# Fitting a nanobody to the EIIB domain of a glucose transporter

A binding site that mixes greasy side chains with charged ones poses a chemical problem. Covering its hydrocarbon also pushes water away from nearby polar groups, which then need new partners. The EIIB subunit of a glucose PTS transporter from Lactobacillales presents such a surface, with arginines and an exposed loop among hydrophobic strand residues.

Target sequence: TEYTDREVQYKKTGGYDAPGILAALGGQENIQAIDNCITRLRLVLADANKVDDDKLKQLGALGVVHLDAQNVQVIIGTKVTTVRNQLEMILG

Starting nanobody: QVQLQESGGGLVQAGGSLRLSCAGSGRLSDNFEVAWFRQAPGKEREFVSSIDFRYNTPVYRDSVKGRFTIARDNAANAVYLQMNSLKPEDTAVYYCAADNWRRKAAYWGQGTQVTVSS

Computed backbone of the complex, before any changes:
Amino acid sequence: TEYTDREVQYKKTGGYDAPGILAALGGQENIQAIDNCITRLRLVLADANKVDDDKLKQLGALGVVHLDAQNVQVIIGTKVTTVRNQLEMILG
Amino acid sequence: QVQLQESGGGLVQAGGSLRLSCAGSGRLSDNFEVAWFRQAPGKEREFVSSIDFRYNTPVYRDSVKGRFTIARDNAANAVYLQMNSLKPEDTAVYYCAADNWRRKAAYWGQGTQVTVSS
């Protein structure tokens, strides 16, 4: 029950699938820089064409903006800082 | 420092329109993102729309896309949200927030009530 309780609490807090988001961004090797503002991740990527926009939306993104071949913004909303921090933990 | 003041809320019948304004007392430079959120009683605050000033890239939650328009008014040092075809489910307190992402400083307004009657 304790294991089950932790899984329920994790889902209840709305934890993001940071490894899934990273994969949808084209993987760790595709990330050159990551920052954020109040609703959006601000990403510099090696190749923005590797981004899977539909998968990002399935994972909770509210929108994806392709500015050019390297610059992409992903709208997360109120949880953007949490998501940025989780991604940075994976990126090391 | 930036202080934000929302205006333009009120009571309107379904199908009607309102224009909300978010005016800054300090300069809203090109390094800002400005966003609108809303909160109905008993519900969590939710994203409505935002605009990135540097690239002029508006984004909307799906349920308001095509009905709401966010735009920067640089001369007025403000952002507005034009809300058309209003529905009762749009009833909420609408909050404006602004973030100068280079300084990691976020500012919030006090909110303006929008009530849409059937």

Nothing here was measured, and every structure and effect is a prediction. Residues are numbered sequentially along each chain, not by an antibody scheme. A script chose the nanobody substitutions, and each candidate was built on the running best and compared with it.

## The CDR3 and CDR2 sides of the site

The first candidate changed Asp99 to Met and Arg103 to Glu, both in CDR3. Asp99 lay against the target's Cys37 and Ile38 and hydrogen-bonded to the Ile38 backbone, while Arg103 had no lasting partner. The candidate was predicted to bind better and became the running best. Met99 kept both neighbours without the hydrogen bond, and the binder's Ala97 now reached Ile38. Methionine plausibly suited this nonpolar spot, though the credit could not be divided between the substitutions.

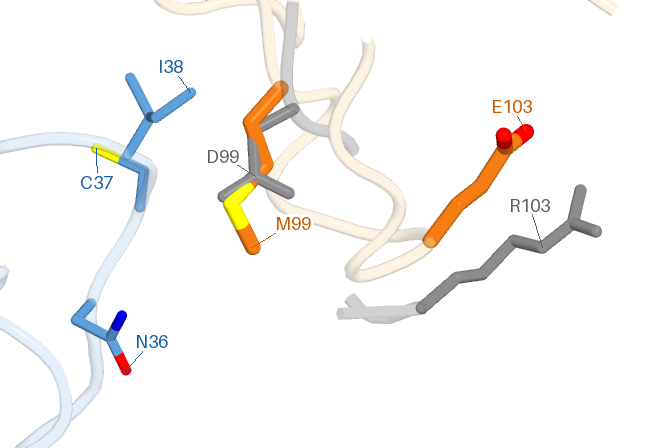
Asp99 to Met and Arg103 to Glu near the target's Asn36, Cys37 and Ile38, with old side chains gray, new ones orange and target residues blue. These views use one predicted model apiece and draw its polar contacts as dashes; the text counts only contacts that most of the models share.

In CDR2 came Phe53 to Leu and Thr57 to Ser. Phe53 made no regular contact, whereas Thr57 hydrogen-bonded to the target's Arg40 and rested on Val65. Predicted binding was about the same, and neither was kept. Ser57 lost Val65 but held Arg40, presumably because it retained the hydroxyl.

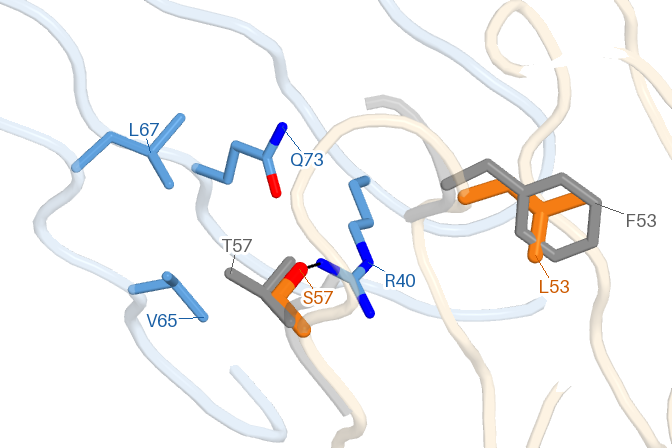
Thr57 to Ser and Phe53 to Leu, with the target's Arg40, Val65, Leu67 and Gln73.

## The target's loop and its neighbouring arginine

Next were Glu33 to Asp, Ser50 to Ala, Asp52 to Arg and Met99 to Glu. Glu33, in CDR1, hydrogen-bonded to the backbone of the target's Ile38 and Thr39 and formed a salt bridge with Arg40. Ser50 also bonded to Arg40, Asp52 paired with Arg42 and Gln73, and Met99 covered Cys37 and Ile38. This candidate came out far behind in the prediction, with no dependable binding position. Shortening an acid, removing a hydroxyl and placing a positive charge near Arg42 could each have contributed.

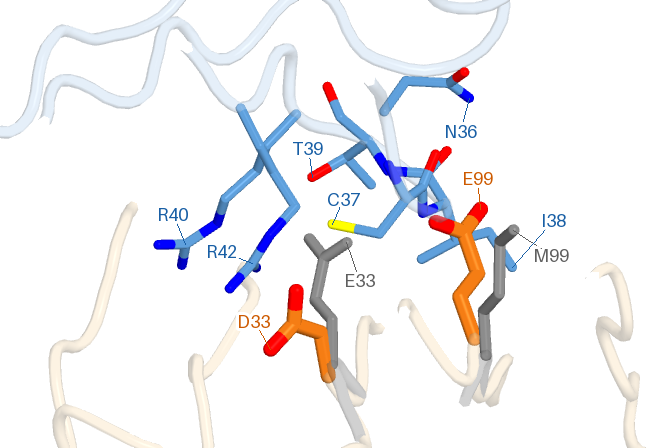
Glu33 to Asp and Met99 to Glu, overlaid on the earlier pose beside the target's Asn36 through Arg40 and Arg42.

Pro58 to Ala altered a CDR2 residue that only grazed the target's Arg40. The prediction hardly moved, and the proline stayed. Alanine grazed Arg40 too, suggesting that the ring added little in this setting.

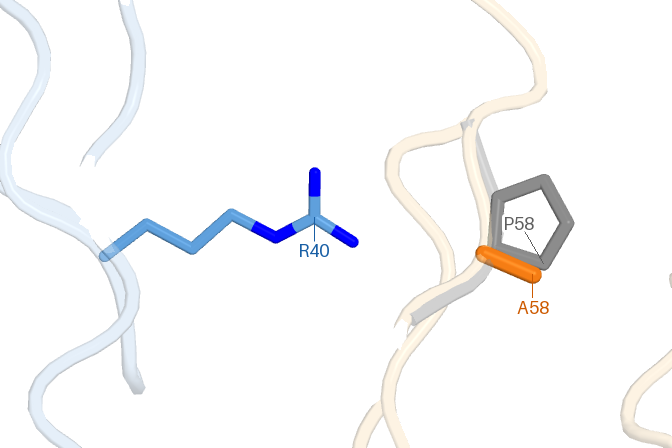
Pro58 to Ala beside the target's Arg40.

Another candidate combined Glu33 to Asp, Ile51 to Glu, Val59 to Thr and Ala97 to Gly. Glu33 gripped the target from Cys37 to Arg40, Ile51 brushed Arg40, Val59 met Ile75 and Ala97 met Ile38. It was predicted to bind far more weakly. Asp33 retained only Cys37, Gly97 scarcely reached Ile38, and the binder's Arg54 sat near the like-charged Arg42. A new hydrogen bond from Thr59 to Arg40 did not compensate. Aspartate was probably too short to span the loop and arginine, although it was never tested alone.

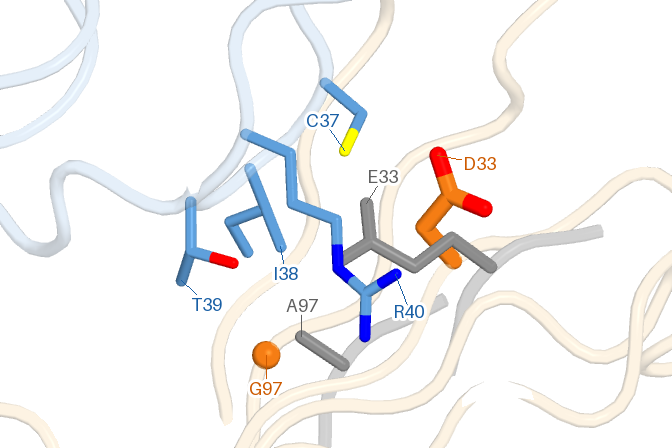
Glu33 to Asp and Ala97 to Gly, with the target's Cys37, Ile38, Thr39 and Arg40.

Asp30 to Asn, Arg54 to Lys, Pro58 to Ala and Met99 to Glu followed. Of the old residues, only Met99 had substantial contacts, with the target's Cys37 and Ile38. The candidate finished roughly level in the prediction and was set aside. Glu99 kept those contacts and bonded to the Ile38 backbone, perhaps offsetting the cost of bringing a charge there.

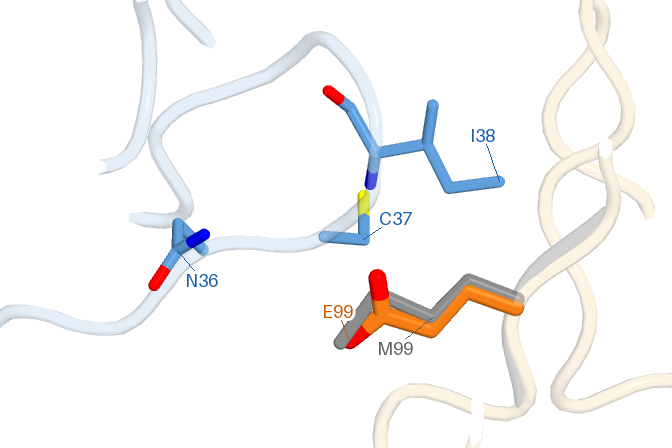
Met99 to Glu beside the target's Asn36, Cys37 and Ile38.

## CDR2 along the target's strands

Phe32 to Tyr, Asn56 to Gly, Thr57 to Ser and Arg102 to Ser were tried together. Among the originals, only Thr57 engaged the target, at Arg40 and Val65. Predicted to bind more tightly, this candidate became the running best. Ser57 held both partners this time, Gly56 skimmed Arg40, and the binder's Trp101 spread onto Asn36 and Arg40. Glycine may have let CDR2 settle differently, but no substitution was isolated as the cause.

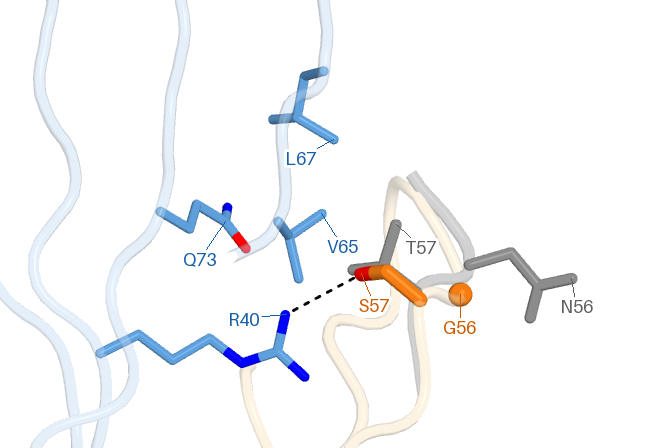
Thr57 to Ser and Asn56 to Gly, with the target's Arg40, Val65, Leu67 and Gln73.

Then came Ser50 to Arg and Gly56 to Thr. Ser50 hydrogen-bonded to the target's Arg40, which Gly56 only skimmed. The pair was predicted to bind much worse, and no reliable complex emerged. A long cation at position 50 would likely crowd and repel Arg40, and threonine may also have constrained the loop.

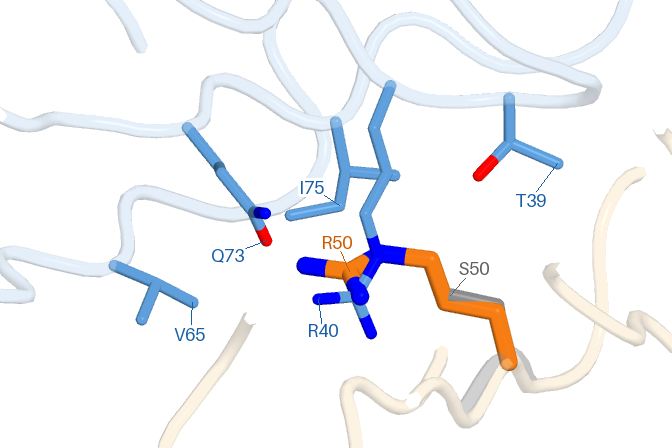
Ser50 to Arg, overlaid on the earlier pose among the target's Thr39, Arg40, Val65, Gln73 and Ile75.

Pro58 to Ala returned on the current running best, where the proline still just brushed the target's Arg40. Here it came out behind in the prediction. Alanine's own contact was similar, but neighbouring Ser57 lost the target's Val65. The proline's rigidity may have mattered more once Gly56 and Ser57 preceded it.

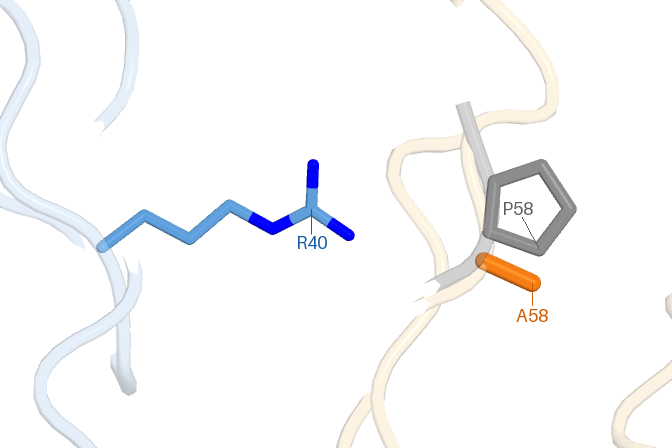
Pro58 to Ala next to the target's Arg40.

Asp52 to Glu lengthened a side chain whose remaining partner was the target's Gln73, through a hydrogen bond. The candidate was predicted to bind more weakly. Glu52 left Gln73 and leaned on Arg40. The binder's Ser57 lost Val65, its Arg54 approached Arg42, and its Trp101 picked up Leu41. The charge was unchanged, so the extra carbon probably misplaced the carboxylate.

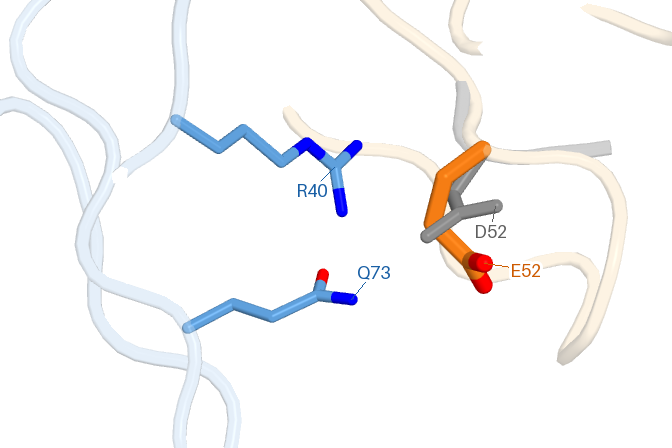
Asp52 to Glu, with the target's Arg40 and Gln73.

The next set comprised Ala35 to Leu, Ile51 to Phe, Asp52 to Tyr and Ser57 to Pro. The binder's Ala35 lightly touched the target's Ile38 and Thr39, Ile51 brushed Arg40, Asp52 bonded to Gln73, and Ser57 held Arg40 and Val65. The set fell far behind in the prediction and could not be placed convincingly. Added bulk may have crowded the interface, and proline lacks both serine's hydroxyl and its backbone NH.

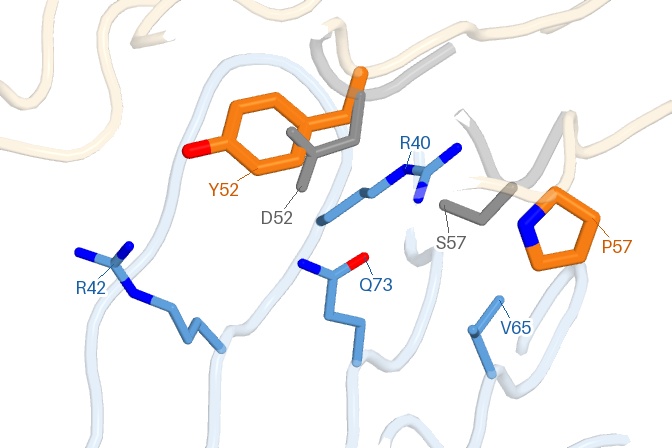
Ser57 to Pro and Asp52 to Tyr, overlaid on the earlier pose with the target's Arg40, Arg42, Val65 and Gln73.

Phe53 to Leu was then made alone, at a position with no persistent target contact. It was predicted to bind better and joined the running best. Leucine found no partner either, so the contacts did not explain the gain, which had not appeared when it accompanied Thr57 to Ser on an earlier design.

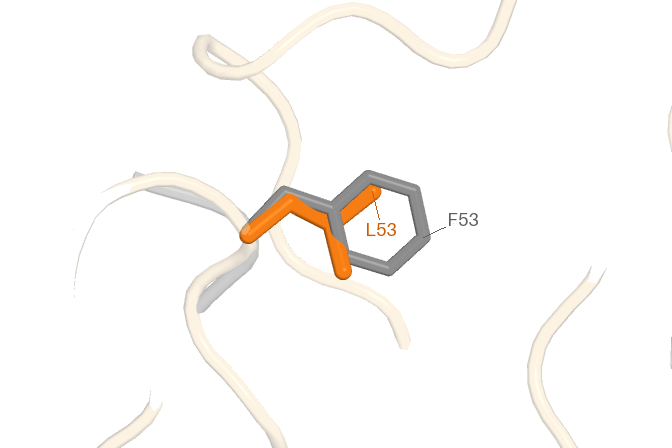
Phe53 to Leu, with no target residue near enough to be drawn.

## The flanks at the target's Leu67 and Cys37

Tyr55 to Arg was paired with Met99 to Glu. Tyr55 rested on the target's Leu67, and Met99 on Cys37 and Ile38. The prediction was for weaker binding. Both replacements kept those neighbours, and Glu99 again bonded to the Ile38 backbone. Since Glu99 had been tolerated in other company, suspicion fell on Arg55 as a poorer cover for leucine.

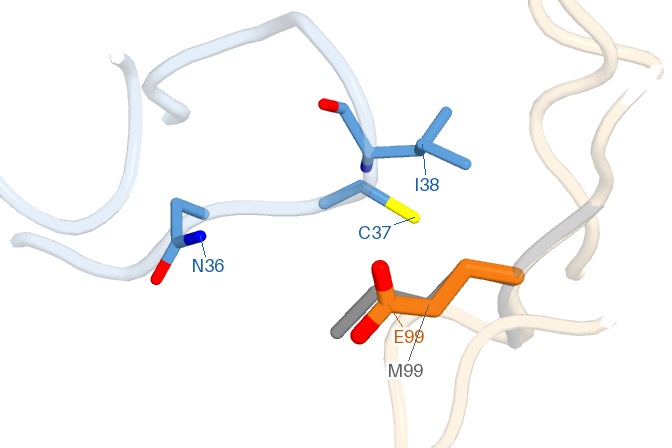
Met99 to Glu against the target's Asn36, Cys37 and Ile38.

Tyr55 to Leu came with Asn100 to Tyr. The old tyrosine lay on the target's Leu67, while Asn100 hardly reached Cys37. This candidate was predicted to bind far worse. The replacements made much the same contacts, leaving the drop unexplained. Position 55 may prefer an aromatic ring, or Tyr100 may have disturbed CDR3.

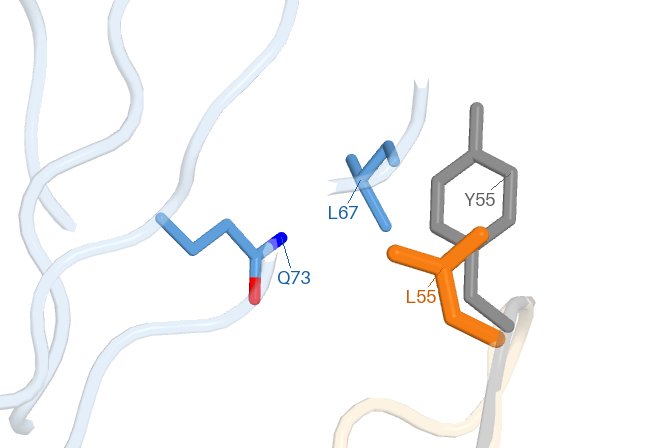
Tyr55 to Leu, with the target's Leu67 and Gln73.

Glu33 to Tyr, Asp52 to Gln, Val59 to Leu and Met99 to Ile formed another set. The originals held, respectively, the target's Cys37 to Arg40 stretch, Gln73, Ile75, and Cys37 with Ile38. The candidate landed far behind in the prediction, without a trustworthy pose. Losing the Glu33 carboxylate was the likeliest cause, since tyrosine cannot form its salt bridge, but the other substitutions may have added to the damage.

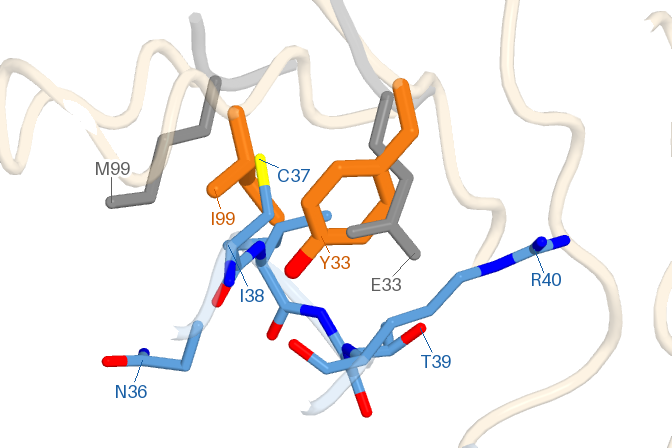
Glu33 to Tyr and Met99 to Ile, overlaid on the earlier pose beside the target's Asn36 through Arg40.

Met99 to Asp and Ser102 to Asp put acids into CDR3. Met99 covered the target's Cys37 and Ile38, and Ser102 had no stable contact. The candidate was predicted to bind worse, even though the binder's Lys104 formed a salt bridge with the target's Asp35. Asp99 touched the same neighbours without its original backbone hydrogen bond, so it probably brought an unsatisfied charge to a nonpolar spot.

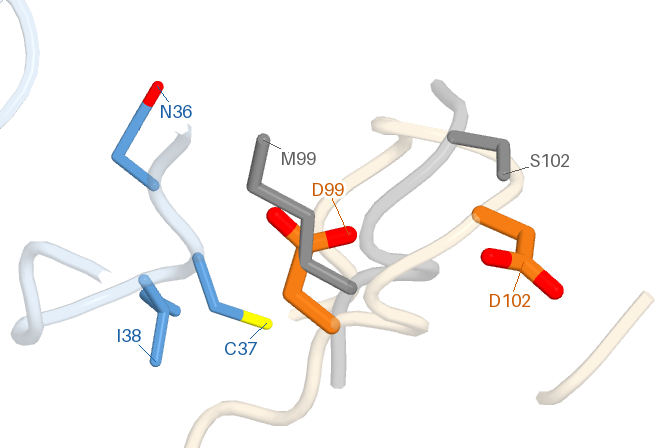
Met99 to Asp and Ser102 to Asp, with the target's Asn36, Cys37 and Ile38.

## The whole interface

The best design overall carried Phe32 to Tyr, Phe53 to Leu, Asn56 to Gly, Thr57 to Ser, Asp99 to Met, Arg102 to Ser and Arg103 to Glu. It was predicted to bind far better than the start, with a confidently modelled interface.

Its sequence: QVQLQESGGGLVQAGGSLRLSCAGSGRLSDNYEVAWFRQAPGKEREFVSSIDLRYGSPVYRDSVKGRFTIARDNAANAVYLQMNSLKPEDTAVYYCAAMNWSEKAAYWGQGTQVTVSS

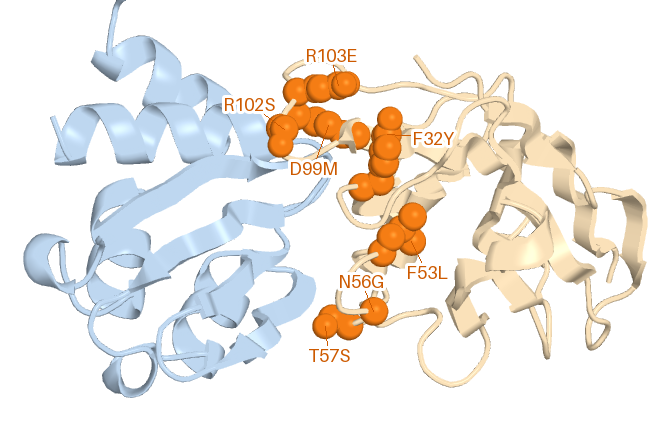
The final complex, with the target pale blue, the binder pale orange and side chains that differ from the start as orange spheres.

The predictions favored a polar core around the target's loop and Arg40. On the binder, that meant glutamate at 33 to reach both, small hydroxyl side chains at 50 and 57, and a short aspartate at 52 for the target's Gln73. Pro58 was worth keeping once Gly56 and Ser57 were present.

Around that core they favored hydrophobic cover: the binder's Met99 and Ala97 on Ile38, Trp101 across Cys37 and the arginines, Tyr55 on Leu67, and Val59 on Ile75. Framework Phe37 and Phe47 flanked the target's Thr39 but were never varied.

The predictions argued against lengthening Asp52 and, less directly because the substitutions came in groups, against replacing Glu33 or Tyr55, restoring aspartate at 99, or aiming bulk and positive charge at the target's arginines.